The target was a bacterial DUF3806 domain-containing protein.

Target sequence: MNQWEALASDFADRVAEMTGQHLDFTLASLAILDDLLDEWLHLSQVYGSERPDDLSRLVLPLVSYVGETLRHAYGGTWIERPSGPVLCIAQTIELDLRPLVQATLAQQHPPAFARLAAALDRELEDRLGE

Starting minibinder sequence: PLSPEEEEEEEEEAAKLFLIFVMRRFGLFSEAELEEFALSEEQEEIARSYGHRLFAARRARRR

Predicted structure:
Amino acid sequence: MNQWEALASDFADRVAEMTGQHLDFTLASLAILDDLLDEWLHLSQVYGSERPDDLSRLVLPLVSYVGETLRHAYGGTWIERPSGPVLCIAQTIELDLRPLVQATLAQQHPPAFARLAAALDRELEDRLGE
Amino acid sequence: PLSPEEEEEEEEEAAKLFLIFVMRRFGLFSEAELEEFALSEEQEEIARSYGHRLFAARRARRR
Repeated sequence: MNQWEALASDFADRVAEMTGQHLDFTLASLAILDDLLDEWLHLSQVYGSERPDDLSRLVLPLVSYVGETLRHAYGGTWIERPSGPVLCIAQTIELDLRPLVQATLAQQHPPAFARLAAALDRELEDRLGE
Repeated sequence: PLSPEEEEEEEEEAAKLFLIFVMRRFGLFSEAELEEFALSEEQEEIARSYGHRLFAARRARRR
């Protein structure tokens, strides 16, 4: 088990413990993840402390789970760049998931990892159709 | 039997315990915060039960 799969599996196990939801590394699970994050972030707004929480430690677990799910679905490799880890999907698409996860946790937009997967499906279909 | 107001207060407390439980399980608290936000075994069970109920209800609606 590589470091990414280990971190993603640990994240999935903790989610199952806390919520009973099983994240199984399928593309369908990304919609479940979106719902989990959406609900947790909403609860944090309603019942959380007045000061902003530091969620930076959650960035890599989320990057790992989303990235491993995409790697399982499309094939790919993790690449270490000076800026940090990047996922190369289908040998053609490089994804830096960190900004997307950071923006999601900062509530700059709703969780949309299922929509990311749908967009990747369309991109891959377009490239094959060329 | 609990009044509607008492039921709402219990759900608010369970939701707050759930938030603490998530923060603890993901290591999001500093060492000082871990002491401030300690959970008893009973409180952890309340939090876990809340999380399971919350997402079970959402799954039923999505069906």

All structures and effects described here were computed with a structural model and remain plausible but untested predictions.

## Trial 1: E12D/R48L

In the starting design, the initial baseline, Glu12 in the binder's first helix lay against target Tyr47, and Arg48 in the third helix formed a salt bridge with target Glu17. E12D/R48L came out behind in the prediction. Asp12 added a hydrogen bond to Tyr47, but Leu48 traded the salt bridge for contact with target Met18, possibly a poor exchange.

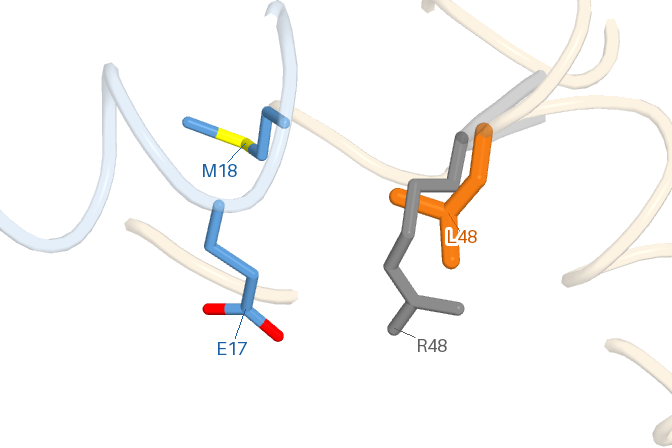
R48L near Glu17 and Met18, with the old side chain gray, the new one orange and target residues blue. Here and below, any dashes link polar atoms that lie close in one sampled model; a bond that most other predictions lack is treated as absent in the text.

## Trial 2: G27Y/L28E

G27Y/L28E altered the loop after the binder's first helix, where the Gly27 backbone hydrogen-bonded to target Arg57 and Leu28 touched target Trp40, Arg57 and Leu58. The predicted loss was large, and no reliable complex emerged. A charge in this largely nonpolar patch, or the loss of glycine's flexibility, may have been responsible.

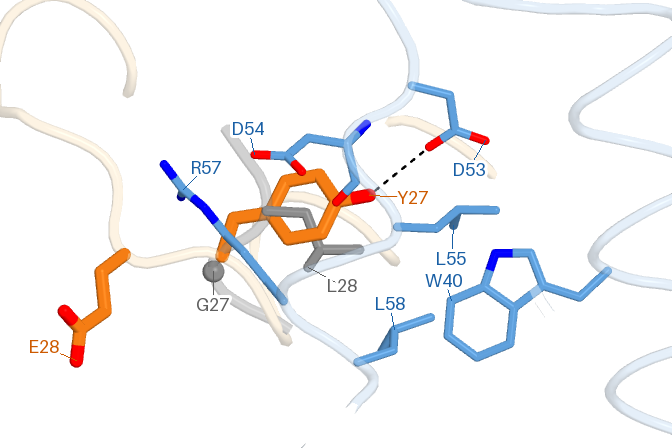
G27Y/L28E near target Trp40, Arg57 and Leu58.

## Trial 3: F55K

Phe55, in the binder's third helix, covered target Thr19, Gln21, Leu36 and Glu39. The F55K variant was expected to be a much weaker binder. Lysine reached only Gln21, suggesting that this site needed nonpolar bulk despite the acidic residue nearby.

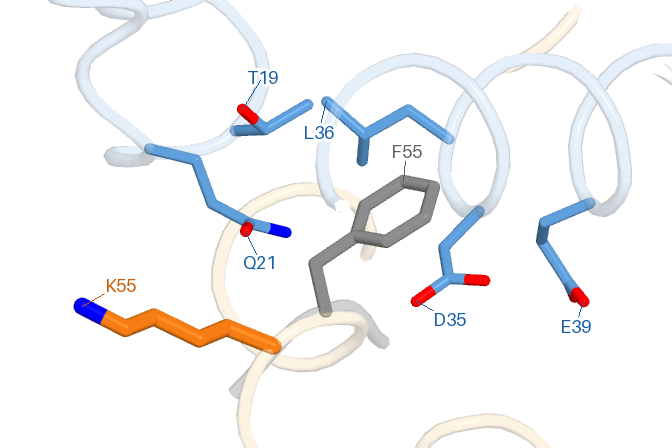
F55K near target Thr19, Gln21, Leu36 and Glu39.

## Trial 4: F37Y

F37Y added a hydroxyl to a residue in the binder's second helix that had no persistent target contact. The predicted effect was positive, and the variant became the baseline. Tyr37 also lacked persistent contacts, leaving the gain unexplained.

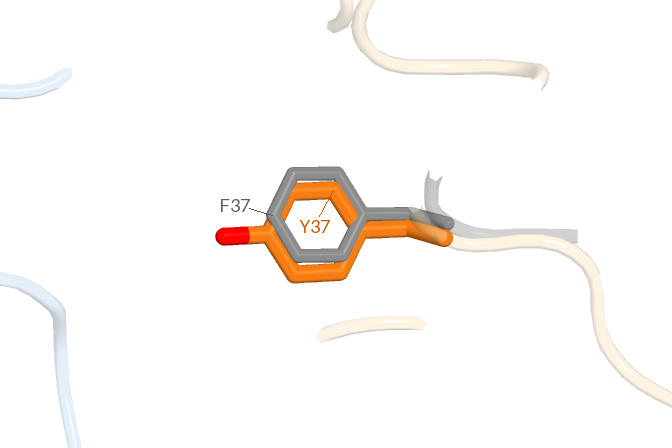
F37Y, with no target residue close enough to be drawn.

## Trial 5: V22I/R48E

V22I/R48E enlarged the binder's first-helix Val22, which sat against target Met18 and Trp40, and reversed the charge of Arg48, the partner of target Glu17. The pair was predicted to be severely damaging, and its placement on the target was uncertain. Repulsion from Glu17 or crowding at position 22 could have contributed.

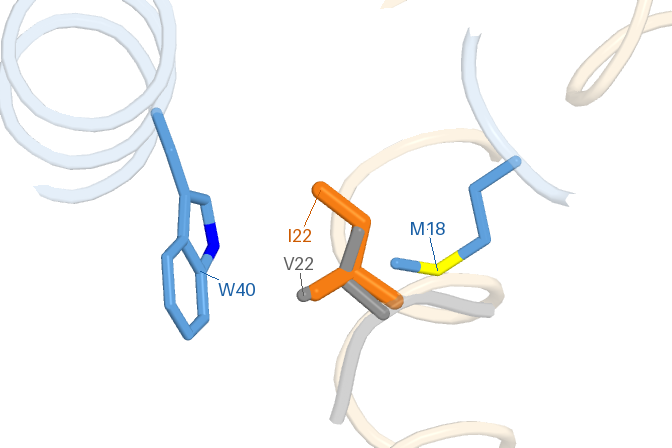
V22I near target Met18 and Trp40.

## Trial 6: L28W/R58S

Binder Leu28 rested on target Trp40, Arg57 and Leu58, while third-helix Arg58 formed salt bridges with target Asp35 and Glu39. L28W/R58S fell far behind in the prediction. Trp28 no longer touched Trp40, and Ser58 offered only a neutral hydrogen bond and packing at Glu39. Poorer loop fit and lost charge pairing were both plausible causes.

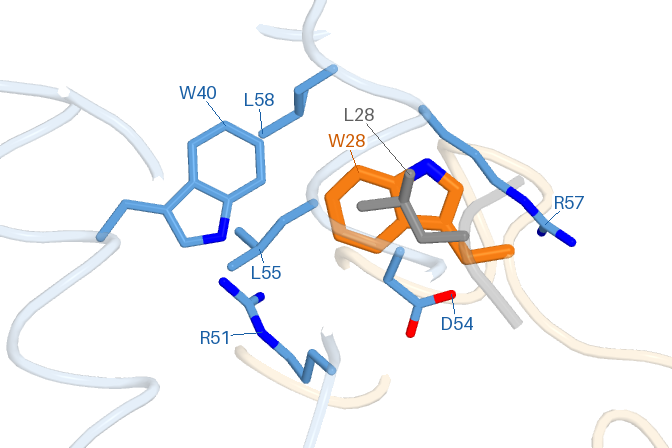
L28W near target Trp40, Arg57 and Leu58.

## Trial 7: F26Y/L28E/A56R

The binder's Phe26, ending the first helix, contacted target Phe11, Arg14, Met18 and Leu58, with Leu28 alongside against target Trp40; third-helix Ala56 grazed target Gln21. F26Y/L28E/A56R brought a large predicted loss, with no dependable binding arrangement. As in trial 2, polar groups at this hydrophobic patch were a likely, though unisolated, cause.

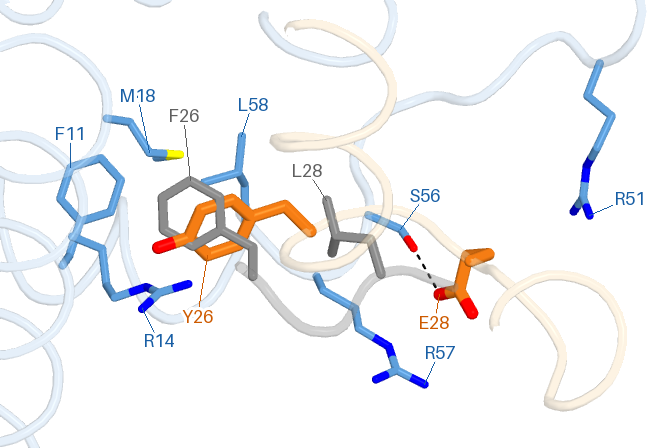
F26Y/L28E near target Phe11, Arg14, Met18 and Leu58.

## Trial 8: F29Y

Phe29, in the binder's loop, made no lasting target contact. The predicted effect of F29Y was negative. Tyr29 hydrogen-bonded to the backbone of target Glu50 and touched target Pro52, so the contacts did not account for the loss.

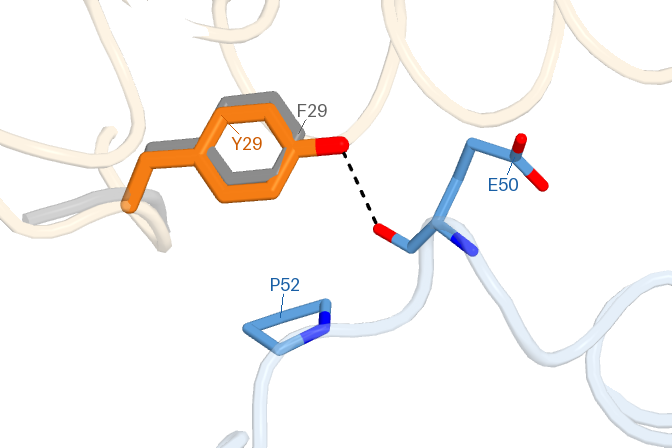
F29Y near target Glu50 and Pro52.

## Trial 9: G27I/L28F/L54M

G27I/L28F/L54M replaced the binder's Gly27, bonded to target Arg57; Leu28, against target Trp40, Arg57 and Leu58; and third-helix Leu54, against target Glu39. The variant was expected to bind much more weakly. Ile27 kept the backbone bond and added packing, but Phe28 and Met54 scarcely reached the target, and binder Arg48 lost its salt bridge. The bulkier loop may have shifted the binder.

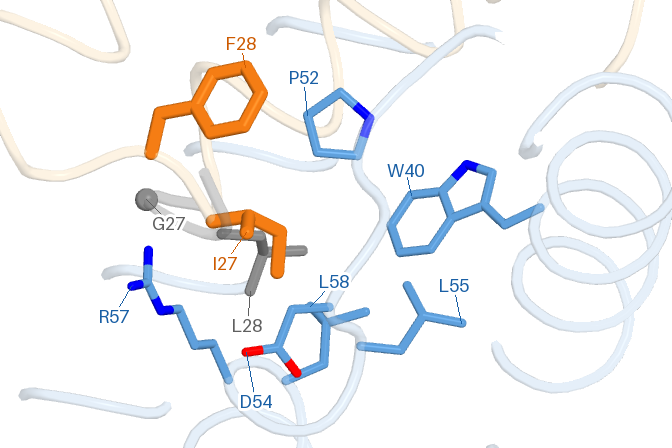
G27I/L28F near target Trp40, Arg57 and Leu58.

## Trial 10: L19M/R58G/R59M

The binder's first-helix Leu19 touched target Leu43, Ser44 and Tyr47. In its third helix, Arg58 paired with target Asp35 and Glu39, and Arg59 met target Gln21. L19M/R58G/R59M was predicted to be highly damaging. Met19 exchanged Tyr47 for Trp40, Met59 moved to target Ile32 and Asp35, and Gly58 lost contact. The missing salt bridges probably mattered, and glycine may also have destabilized the helix.

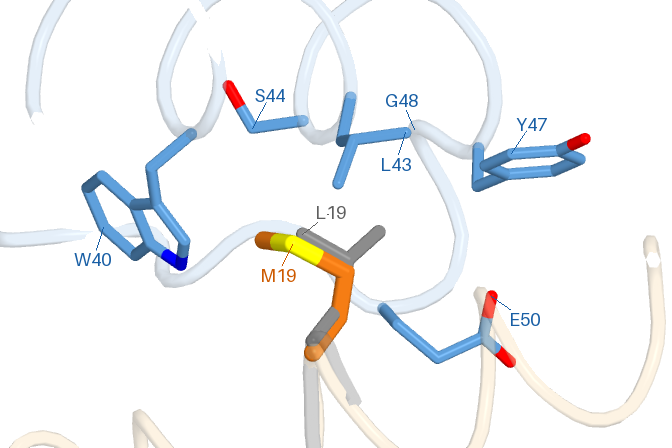
L19M near target Trp40, Leu43, Ser44 and Tyr47.

## Trial 11: F55D/R58E

F55D/R58E made two binder residues acidic: Phe55, which covered target Thr19 and Leu36, and Arg58, which paired with target Asp35 and Glu39. The prediction put it far behind, without a credible docked structure. Both carboxylates would have faced an acidic surface, making repulsion likely.

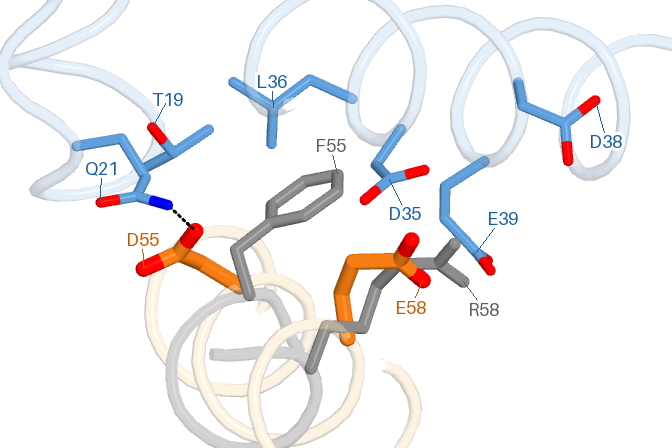
F55D/R58E near target Asp35, Leu36, Asp38 and Glu39.

## Trial 12: M23N/F26L/L54V

The binder's first-helix Met23 brushed target Trp40 and Leu55, Phe26 met target Phe11, Arg14, Met18 and Leu58, and Leu54 touched target Glu39. M23N/F26L/L54V gave a predicted gain and was carried forward. Leu26 and Val54 preserved their predecessors' contacts, while Asn23 and binder Leu28 reached target Pro52 and binder Tyr37 reached target Glu50. Closer engagement of that target loop may have helped, although no mutation could be credited individually.

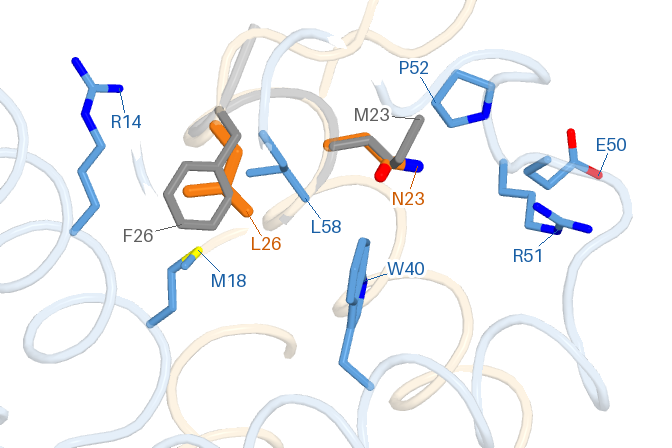
F26L/M23N near target Met18, Trp40, Pro52 and Leu58.

## Trial 13: V54A

V54A shortened the binder's newly introduced valine, which lay against target Glu39. The variant was expected to be a weaker binder. Ala54 lost this contact, suggesting that a methyl group was too short to span the gap.

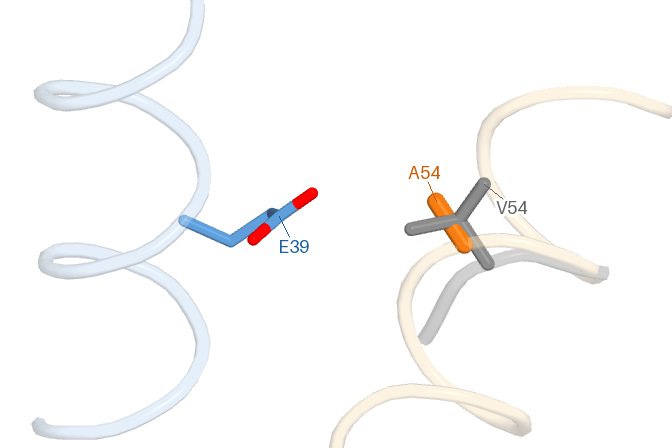
V54A near target Glu39.

## Trial 14: F21L/R25H/Y37M

In the binder's first helix, Phe21 and Arg25 both touched target Met18, and Arg25 also bonded to target Arg14 and Glu17; Tyr37 lay against target Glu50. F21L/R25H/Y37M produced a large predicted loss. The Met18 contacts and the Arg14 backbone bond survived, but Met37 hardly reached Glu50. Neither His25 nor binder Arg48 formed a salt bridge with Glu17, which probably contributed.

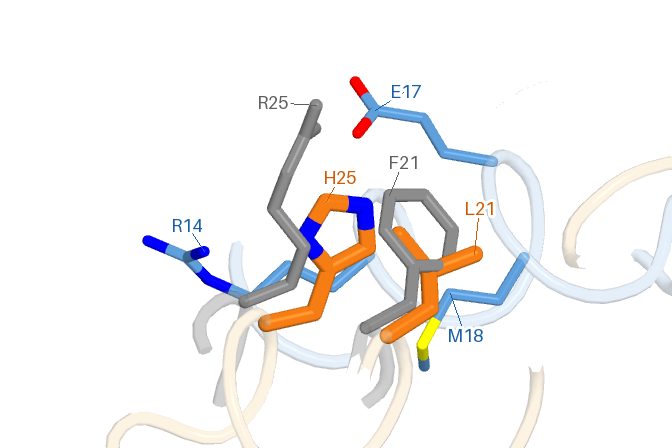
R25H/F21L near target Arg14, Glu17 and Met18.

## Trial 15: L26I/Y37W/R59L

Binder Leu26 contacted target Phe11, Arg14, Met18 and Leu58, Tyr37 touched target Glu50, and Arg59 hydrogen-bonded to target Gln21 and met Ile32. L26I/Y37W/R59L came out behind in the prediction. Trp37 retained Glu50, but Ile26 lost Arg14 and Met18, and Leu59 lost the hydrogen bond. Isoleucine's branching near the backbone may have fitted the patch poorly.

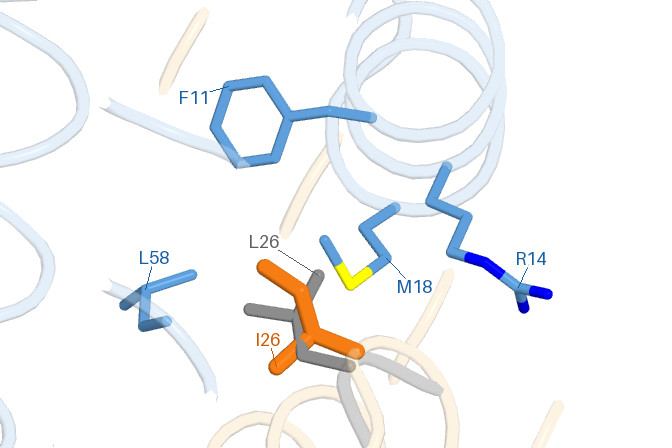
L26I near target Phe11, Arg14, Met18 and Leu58.

## Trial 16: L19F/F21Y

Binder Leu19 lay along target Leu43, Ser44 and Tyr47, and Phe21 touched target Met18. L19F/F21Y was predicted to be advantageous and became the baseline. Tyr21 stayed on Met18, while Phe19 extended to target Trp40, Glu50 and Arg51, and binder Lys16 gained a salt bridge with Glu50. The larger ring probably filled this site better, though it was not tested alone.

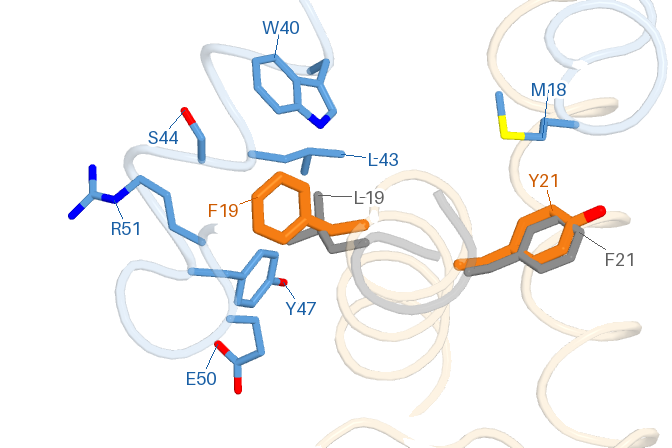
L19F/F21Y near target Met18, Trp40, Leu43 and Tyr47.

## Trial 17: I20K/E33N

The binder's first-helix Ile20 rested on target Glu50, and its second-helix Glu33 hydrogen-bonded to the backbone of target Asp53 despite their like charges. For I20K/E33N, the predicted effect was negative. Lys20 formed a salt bridge with Glu50, but Asn33 nearly lost contact, and binder Asn23 and Tyr37 lost their hydrogen bonds to the target backbone. Those losses apparently outweighed the better charge match.

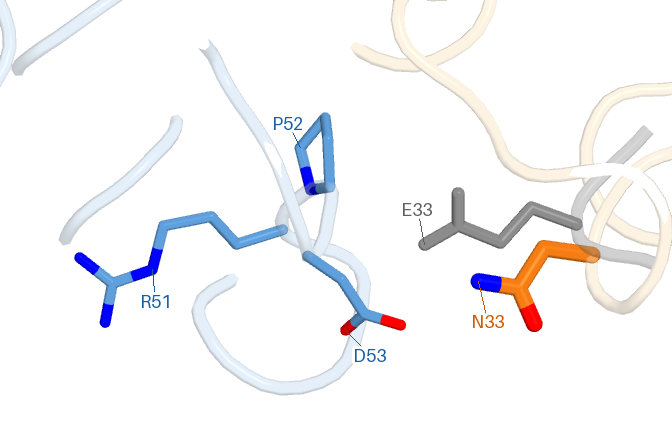
E33N near target Arg51, Pro52 and Asp53.

## Trial 18: L28I/E33D/R59Q

Binder Leu28 touched target Trp40, Pro52, Arg57 and Leu58, Glu33 bonded to target Asp53, and Arg59 skimmed target Gln21. L28I/E33D/R59Q led to a predicted loss. Ile28 traded Pro52 and Arg57 for target Asp54 and Leu55, Gln59 remained marginal, and binder Lys16 lost its salt bridge. Asp33 made no stable contact, again suggesting that glutamate's length was useful.

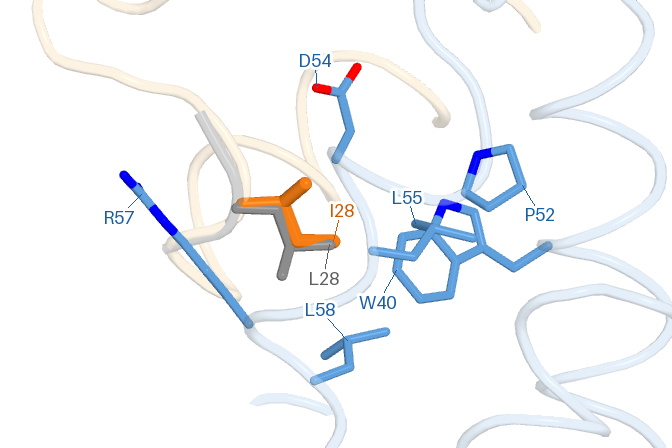
L28I near target Trp40, Pro52, Leu55 and Leu58.

## Trial 19: F18W/L26F/F55M

The binder's first-helix Phe18 touched target Thr19 and Leu43; Leu26 met target Phe11, Arg14 and Met18; and Phe55 covered target Thr19, Gln21, Leu36 and Glu39. F18W/L26F/F55M came out ahead in the prediction and was retained. Trp18 hydrogen-bonded to the Met18 backbone and spread across target Leu36, Glu39, Trp40 and Leu43. The restored Phe26 reached Trp40 and Leu58, while Met55 kept Thr19 and Leu36. Flexible methionine may have accommodated the larger tryptophan, but their contributions were not separated.

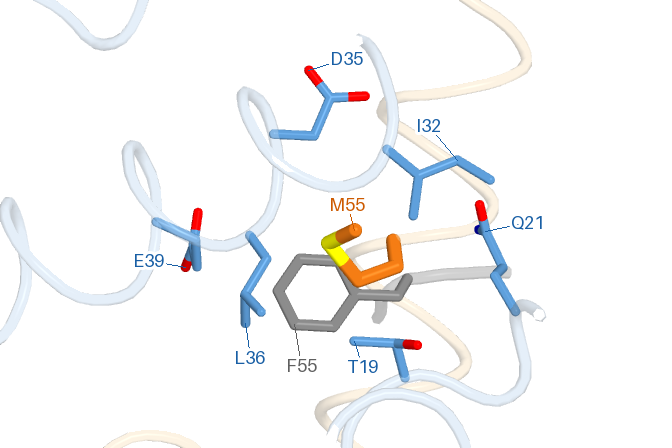
F55M near target Thr19, Gln21, Asp35 and Leu36.

## The final design

The best design overall carried F18W/L19F/F21Y/M23N/F37Y/L54V/F55M. It was expected to be a much stronger binder than the starting design, and its interface was modelled with confidence.

Final sequence: PLSPEEEEEEEEEAAKLWFIYVNRRFGLFSEAELEEYALSEEQEEIARSYGHRVMAARRARRR

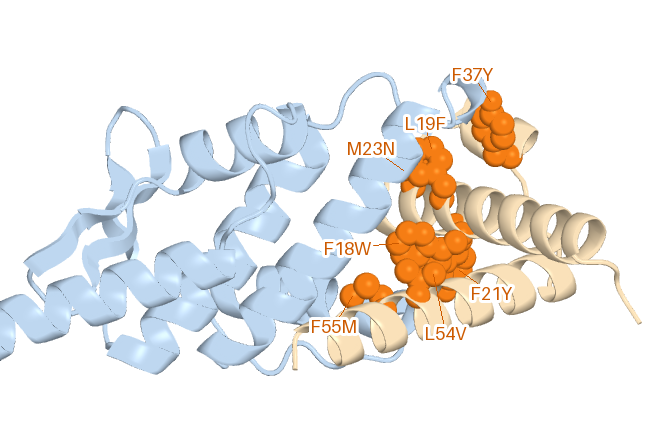
The final complex, with the target pale blue, the binder pale orange and side chains differing from the start as orange spheres.

The predictions favor a hydrophobic center over target Met18, Trp40 and Leu43, supplied by aromatic binder residues at 18, 19 and 21, valine at 22, phenylalanine or leucine at 26, and leucine at 28 beside Gly27. On the third helix, they favor methionine or phenylalanine at 55 and more reach than alanine at 54.

Around this center, the favored binder has arginine at 25 for target Glu17, Lys16 for target Glu50, and arginines at 58 and 62 for the acidic patch around target Asp35. Asn23, Glu33 and Tyr37 suit the target segment from Ser49 to Asp53, and His52 bonds to the backbone of target Glu17 and Gly20. The predictions disfavor charge at 28 or 55, larger residues at 27 and 28, shortening Glu33, and replacing the arginines at 25, 48 or 58, although most of these changes were tested only in combination.